Engineer: The target is an HNH nuclease domain-containing protein from Stenotrophomonas: MFRERLIGIEKGCRLTGIEDLRFLRASHIKPWADSTHSERVDGENGLLLAPHADLLFDRGWISFSSSGRLLVSSKIPIDVKNRIGLSLNASLRCGVFSQKQQSFLDFHRDIVFDEPYTREVR

The starting minibinder is: MSDEEREREYFRRRLRKIAAKLLYLRKRLAYEFGDDEEARELYEELIKLYKAIVEMLKDDDKLTKSDVKKAIKEFRKLKSKAYKLLEEHESR

Backbone model:
Amino acid sequence: MFRERLIGIEKGCRLTGIEDLRFLRASHIKPWADSTHSERVDGENGLLLAPHADLLFDRGWISFSSSGRLLVSSKIPIDVKNRIGLSLNASLRCGVFSQKQQSFLDFHRDIVFDEPYTREVR
Amino acid sequence: MSDEEREREYFRRRLRKIAAKLLYLRKRLAYEFGDDEEARELYEELIKLYKAIVEMLKDDDKLTKSDVKKAIKEFRKLKSKAYKLLEEHESR
Repeated sequence: MFRERLIGIEKGCRLTGIEDLRFLRASHIKPWADSTHSERVDGENGLLLAPHADLLFDRGWISFSSSGRLLVSSKIPIDVKNRIGLSLNASLRCGVFSQKQQSFLDFHRDIVFDEPYTREVR
Repeated sequence: MSDEEREREYFRRRLRKIAAKLLYLRKRLAYEFGDDEEARELYEELIKLYKAIVEMLKDDDKLTKSDVKKAIKEFRKLKSKAYKLLEEHESR
């Protein structure tokens, strides 16, 4: 239900560009625990993400700005950044989001993203 | 750890993150506005919510999903007010 709706909206991982669904997780933008029943099954409340990207996003080490740029928490240990095998470049352009996806991402930035401030809110 | 305890710990982590963000907003407003009356009411609202969250974290055996949801809603309202004020100031 959620996964099938999400696959109709998203084509691949916003961070890695992988499009082969066998290598992607269906990840809620507004976390399942914080979501209403309708939000939990809303395909626009999701991203397809490669496993490491999913872990980073779900735990608040990364997020996305309203303009589609990657946001990276300053709290990620440098050793992890260097070894994780992903290009965690702040301001990397990760595509555009629908209006509804942007409202869920606003929640993610406010509540999940582990950074005291978010410069891209403007 | 029971499922109920795991859920409360999840919510405590949310409240701690909100508390940290409230401190940042207050600091950001103080830097941009200083003692200006324009931001004074908002400072008071931010401090009030921060204190409420601290009290919830101190007496957490009764922390509920409803308490956290209310705190999130209030935080997002205050954040919206703060960013609107900051946008108007920055456009100068």

Analyst: All structures and binding outcomes here are predictions from a modelled interface, not measurements.

Engineer: What do Arg14His and Lys17Asn, in the binder's first helix, do?

Analyst: Predicted affinity is much higher. His14 trades a salt bridge with target Asp34 for a hydrogen bond and still touches target Ile111. Lys17 hydrogen-bonded to the target backbone at Val112; Asn17 does so at Ile111, Val112 and Phe113. Its short amide may suit that backbone, though the edits share the credit. This becomes the parent sequence.

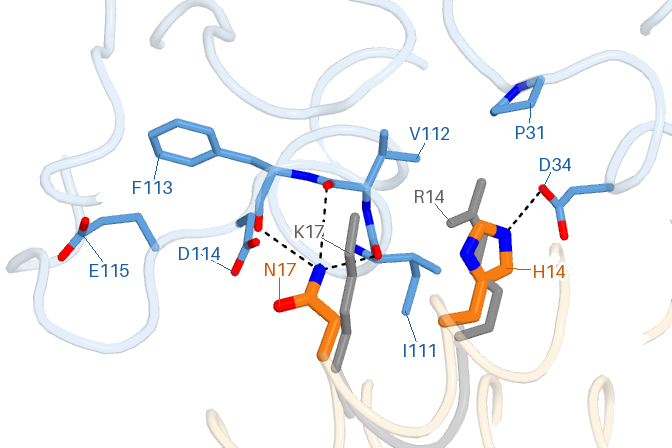
Lys17Asn and Arg14His near Asp34 and Ile111 to Phe113, with old side chains gray, new ones orange and target residues blue. Each close-up shows one of several predicted models, with close polar atoms joined by dashes; only those that persist from model to model count as bonds in the text.

Engineer: What about Arg28Gln with Arg76Lys?

Analyst: The design is predicted to bind far worse. Gln28 removes a like charge near target Arg119. In the third helix, however, Lys76 keeps only target Phe107, losing arginine's contact with Ile111 and salt bridge to Asp110. The broader guanidinium probably spans that patch better.

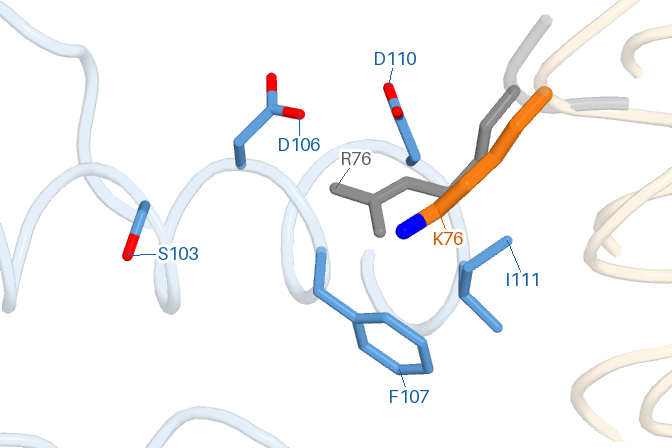
Arg76Lys beside target Phe107, Asp110 and Ile111.

Engineer: And Phe11Val, Asn17Tyr and Ala20Phe?

Analyst: Predicted affinity falls sharply, with no reliable placement of the binder. The edits shrink the side chain against target Ala33, replace the backbone-binding amide and add bulk near target Pro116. Any could be responsible.

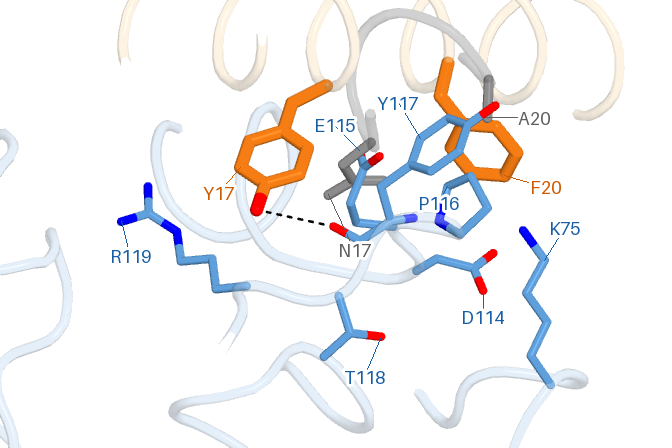
Asn17Tyr and Ala20Phe with target Asp114, Glu115 and Pro116.

Engineer: How do Lys21Leu and Arg28Glu fare?

Analyst: They are expected to reduce affinity greatly, and the binding mode becomes uncertain. Lys21 hydrogen-bonds to the target backbone at Arg109, Asp110 and Phe113, where a helix ends. Leucine cannot donate those bonds, which may outweigh any attraction between Glu28 and target Arg119.

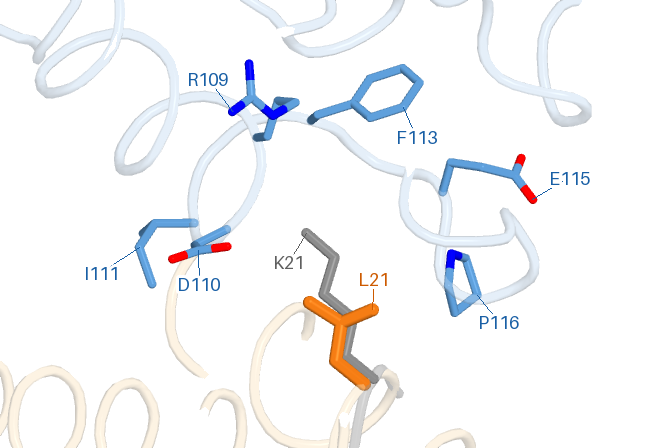
Lys21Leu, overlaid on the parent's pose, near target Arg109, Asp110 and Phe113.

Engineer: What happens with Ile72Val, Tyr83Leu and Glu90Lys in the third helix?

Analyst: The modelled interface deteriorates badly. Val72 still meets target Phe107 and Ile111, but Leu83 loses tyrosine's contact with target Glu120, and Lys90 gives up the salt bridge to target Arg119. Those losses near the target's tail may matter most.

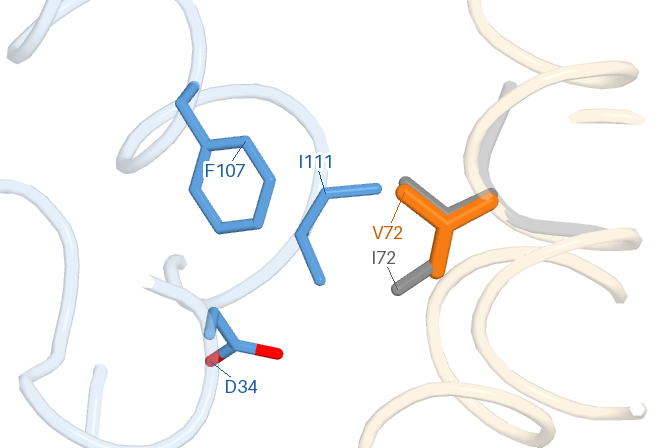
Ile72Val against target Phe107 and Ile111.

Engineer: Suppose we combine Asn17Ser, Lys21Ile, Tyr24His and Arg76Ala?

Analyst: Predicted affinity is far lower, and no dependable complex emerges. The edits replace both backbone-binding residues, the ring against target Pro116 and Tyr117, and the arginine paired with target Asp110, so their effects cannot be separated.

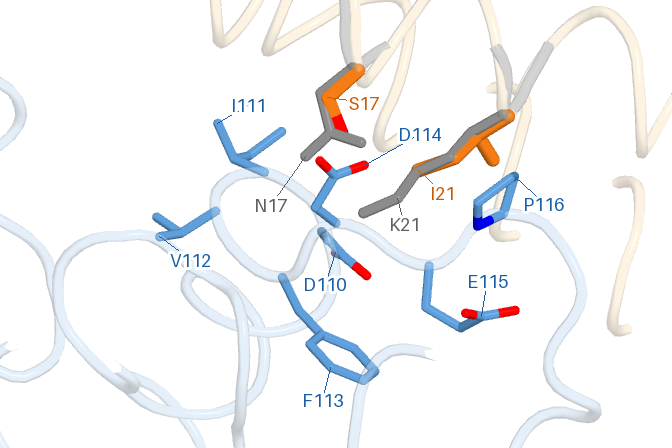
Lys21Ile and Asn17Ser, overlaid on the parent's pose, along target Asp110 to Pro116.

Engineer: And Asn17Val, Tyr24Ile, Arg76Ala and Tyr83His?

Analyst: This too is predicted to bind much worse. Val17 touches target Ile111 but cannot make asparagine's hydrogen bonds. Ile24 retains target Pro116 and Tyr117, while Ala76 and His83 lose their hold. Nonpolar contact seems a poor substitute for the missing polar bonds.

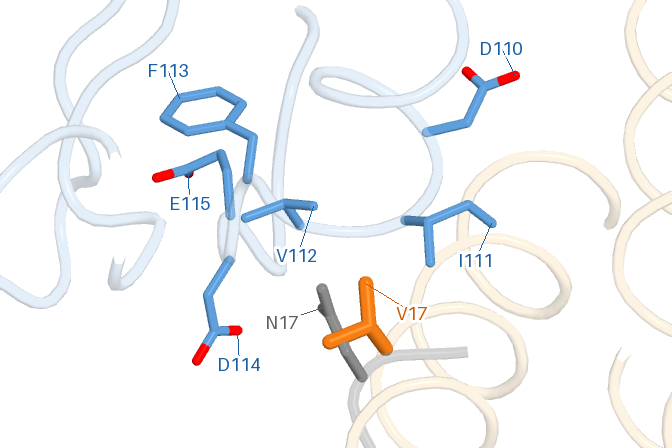
Asn17Val beside target Ile111, Val112 and Phe113.

Engineer: What comes of Tyr10Met, Ala20Ser, Ile72Pro and Glu90Asp?

Analyst: Predicted affinity is lower. Met10 and binder His14 no longer hydrogen-bond to target Asp34, and the shorter Asp90 misses target Arg119. Ser20, like alanine, only brushes target Pro116. Pro72 keeps target Phe107 and Ile111, though proline may strain the helix.

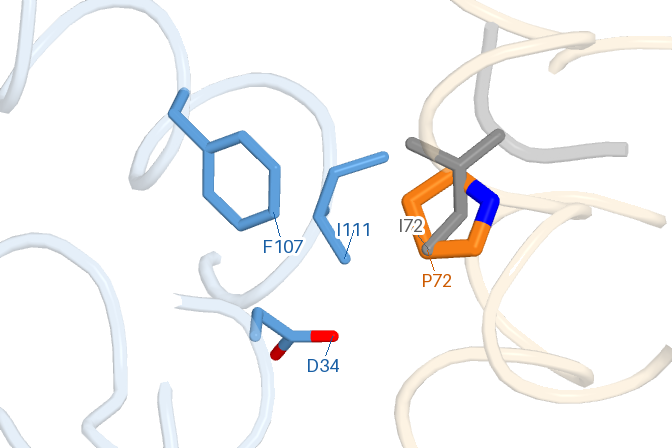
Ile72Pro next to target Phe107 and Ile111.

Engineer: How about Tyr10Leu, Arg28Leu and Tyr83Trp?

Analyst: The modelled interface improves. Trp83 lies against target Arg119 instead of Glu120, and Leu28 removes a positive charge near that arginine, which plausibly suits a large aromatic partner. Leu10 gives up the hydrogen bond to target Asp34, while binder Glu7 and Lys65 gain contact with target Ala33. No edit is isolated, and all three enter the parent sequence.

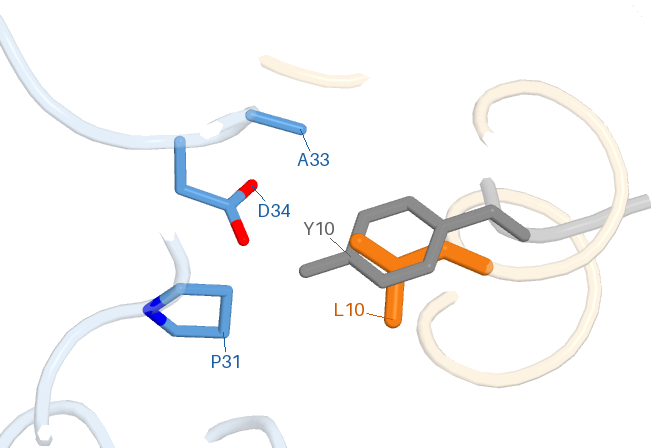
Tyr10Leu near target Pro31, Ala33 and Asp34.

Engineer: What do Lys21Asp and Ile72Thr give?

Analyst: A steep drop in predicted affinity, with no trustworthy pose. Asp21 would offer a negative charge to the target carbonyls that accept lysine's hydrogen bonds. Thr72 would bring a hydroxyl to the nonpolar target Phe107 and Ile111.

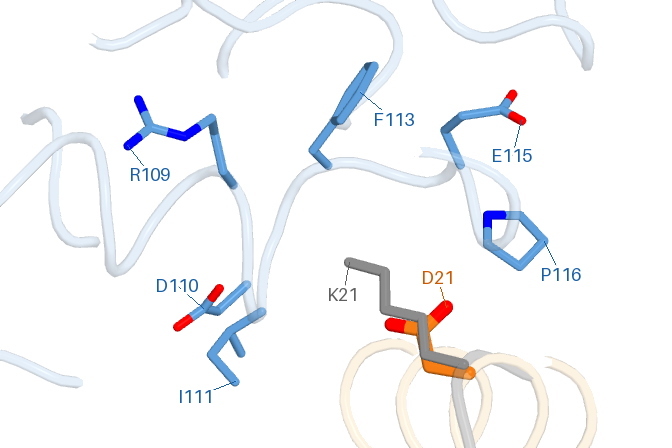
Lys21Asp, overlaid on the parent's pose, by target Arg109, Asp110 and Phe113.

Engineer: And Asp3Glu with Lys79Leu?

Analyst: Predicted affinity is essentially unchanged, so the parent sequence stays. Position 3 makes no lasting contact either way. Leu79 still rests on target Asp110 without lysine's salt bridge, suggesting that this bridge is dispensable.

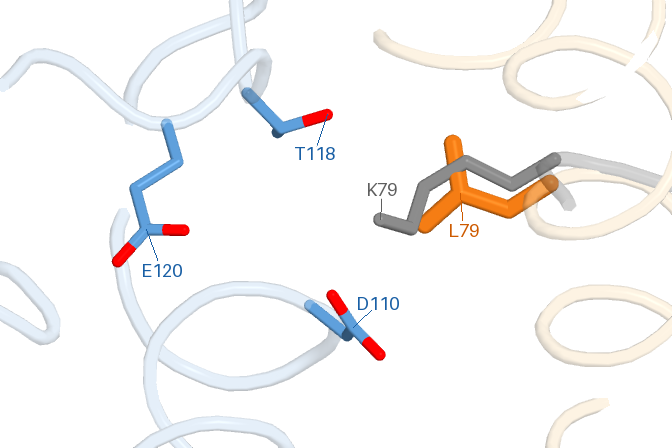
Lys79Leu beside target Asp110.

Engineer: What about Phe11Arg, Ala20Glu and Leu86Glu?

Analyst: They are expected to reduce affinity substantially. Arg11 loses phenylalanine's contact with target Ala33, and binder His14 loses its bond to target Asp34, so that end may loosen. Glu20 pairs with target Lys75 but sits near the like-charged target Asp114. Glu86, previously an uninvolved leucine, only skims target Tyr117 and Arg119.

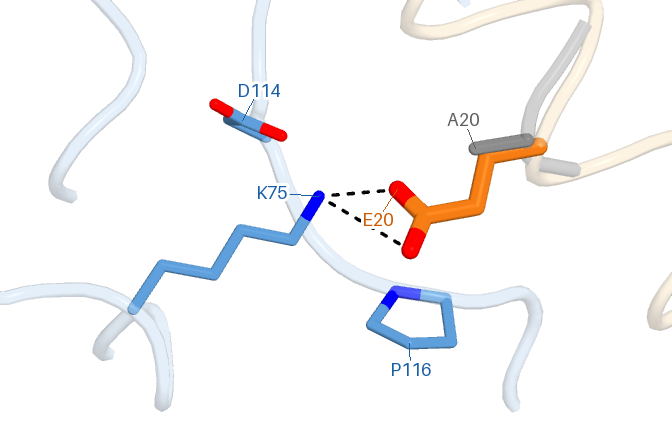
Ala20Glu among target Lys75, Asp114 and Pro116.

Engineer: How does Leu10Ser with Glu90Asn do?

Analyst: It is predicted to bind far worse. Ser10 loses leucine's light touch on target Pro31, Ala33 and Asp34, and Asn90 loses a marginal contact with target Arg119. Such small losses don't readily explain the drop.

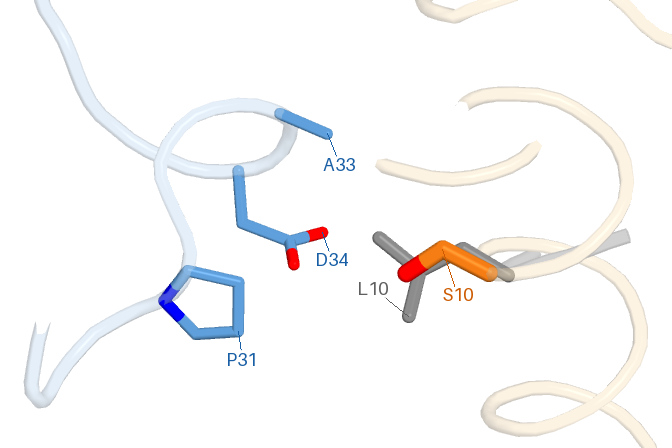
Leu10Ser near target Pro31, Ala33 and Asp34.

Engineer: Consider Tyr24Val, Lys65Gly, Ile72Thr and Lys79Phe.

Analyst: The modelled interface deteriorates severely, leaving the binder without a convincing position. The edits remove the ring on target Pro116 and the lysine bonded to target Ala33's backbone, put a polar group beside target Phe107, and add bulk by target Asp110. The cause is unresolved.

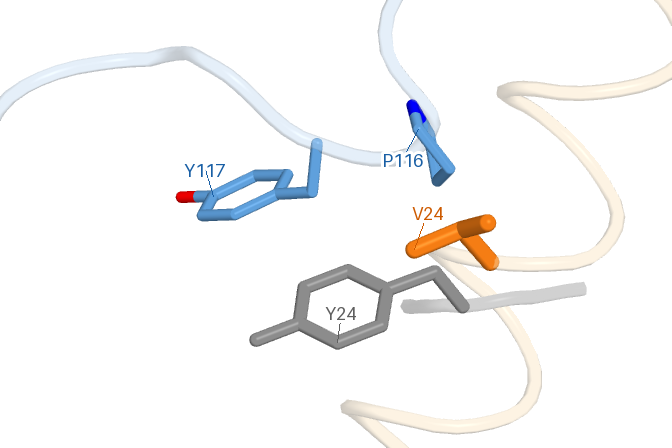
Tyr24Val with target Pro116 and Tyr117.

Engineer: What if we make His14Arg and Trp83Arg?

Analyst: Predicted affinity is much lower. Arg14 restores the salt bridge to target Asp34, but binder Glu7 and Phe11 leave target Ala33, and Asn17 loses its bond to target Val112. Arg83 gives up tryptophan's contact with target Arg119, perhaps through charge repulsion.

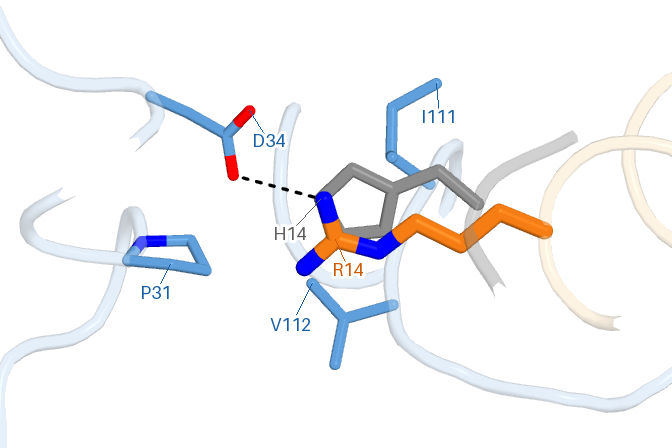
His14Arg beside target Asp34, Ile111 and Val112.

Engineer: And His14Arg alongside Phe11Tyr, Lys58Ser and Trp83Tyr?

Analyst: Again, a large loss of predicted affinity. Arg14 pairs with target Asp34 but leaves Ile111, and binder Asn17 again loses target Val112, hinting that compact histidine fits better. Tyr11 loses target Ala33, Tyr83 only grazes target Arg119, and position 58, in the second helix, remains off the interface.

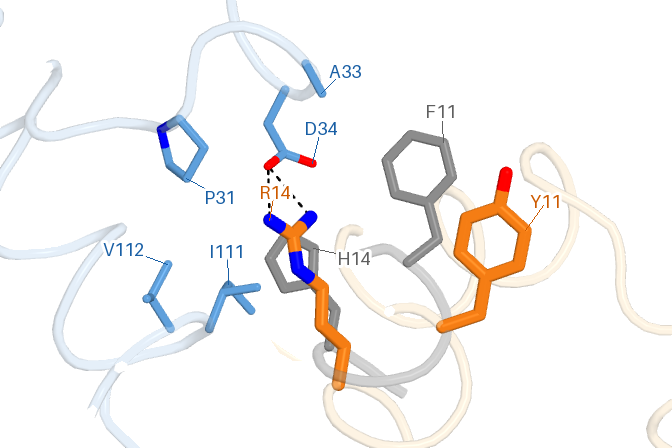
His14Arg and Phe11Tyr near target Ala33, Asp34 and Ile111.

Engineer: What do Ala20Glu, Ser66Glu, Lys79Leu and Glu87Asp do?

Analyst: They are expected to enhance affinity, and this becomes the parent sequence. Glu20 adds a salt bridge to target Lys75 and keeps alanine's contact with Pro116, despite nearby Asp114. Leu79 stays on target Asp110 without a salt bridge, Glu66 makes no steady contact, and Asp87 just reaches target Arg122. The new bridge may help, though it also formed in the much poorer design containing Phe11Arg.

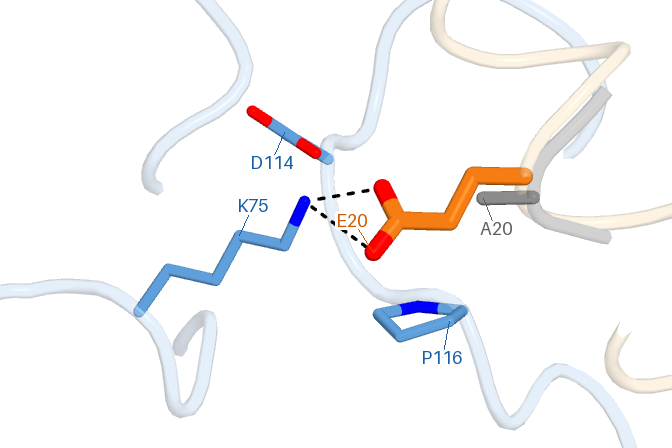
Ala20Glu with target Lys75, Asp114 and Pro116.

Engineer: How about Glu7Gln, Leu10Tyr and Phe75Arg?

Analyst: The design is predicted to bind much worse. Gln7 loosens from target Ala33, while Tyr10 settles on Pro31 and Ala33. Arg75 gains a salt bridge to target Asp110, but both it and binder Arg76 lose target Ile111. Uncovering that nonpolar residue may cost more than the bridge returns.

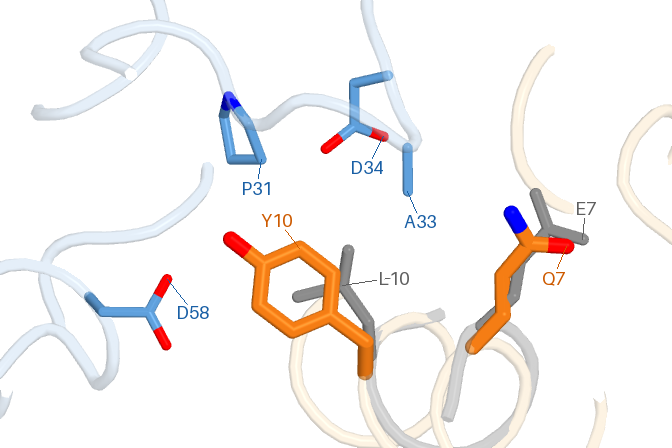
Leu10Tyr and Glu7Gln near target Pro31, Ala33 and Asp34.

Engineer: And Glu20Gln, Tyr24Phe and Phe75Leu?

Analyst: Predicted affinity drops markedly. Gln20 replaces the salt bridge with hydrogen bonds to target Lys75 and Asp114, and Phe24 keeps target Pro116 while adding Tyr117. Leu75 hardly reaches target Ile111, which binder Arg76 also loses, again suggesting that Ile111 needs covering.

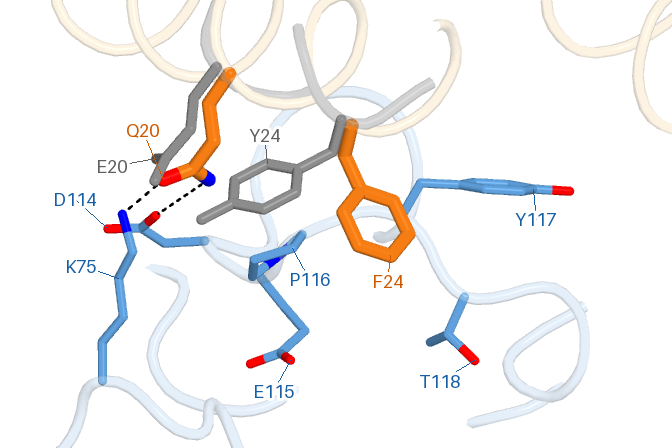
Glu20Gln and Tyr24Phe by target Lys75, Asp114, Pro116 and Tyr117.

Engineer: Which design is best overall?

Analyst: The one carrying Tyr10Leu, Arg14His, Lys17Asn, Ala20Glu, Arg28Leu, Ser66Glu, Lys79Leu, Tyr83Trp and Glu87Asp. It is predicted to bind far better than the start, with a confidently modelled interface. Its sequence is: MSDEERERELFRRHLRNIAEKLLYLRKLLAYEFGDDEEARELYEELIKLYKAIVEMLKDDDKLTKEDVKKAIKEFRKLLSKAWKLLDEHESR

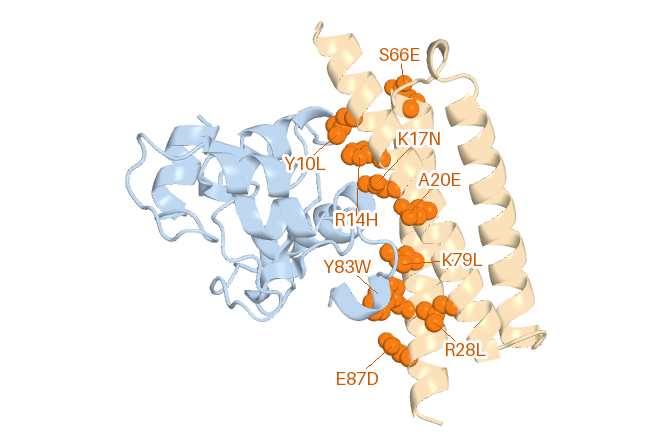
The final complex, with the target pale blue, the binder pale orange and side chains that differ from the start as orange spheres.

Engineer: What does this target want from a binder?

Analyst: The predictions favor hydrogen-bond donors facing the target backbone from Arg109 to Phe113, supplied by binder Asn17 and Lys21. They favor covering target Ile111 with binder His14, Ile18, Ile72, Phe75 and Arg76, with His14 also bonding to target Asp34 and Arg76 pairing with target Asp110.

Around that core, they favor binder Phe11 against target Ala33, Tyr24 on target Pro116, Glu20 toward target Lys75, and Trp83 and Glu90 by target Arg119.

They disfavor replacing Lys21 or Asn17, shortening Arg76, swapping out Phe75, arginine at 14, and positive charge at 83 or 90. An added salt bridge is no guarantee of higher predicted affinity. Because the edits came in groups, each single-position preference remains an inference.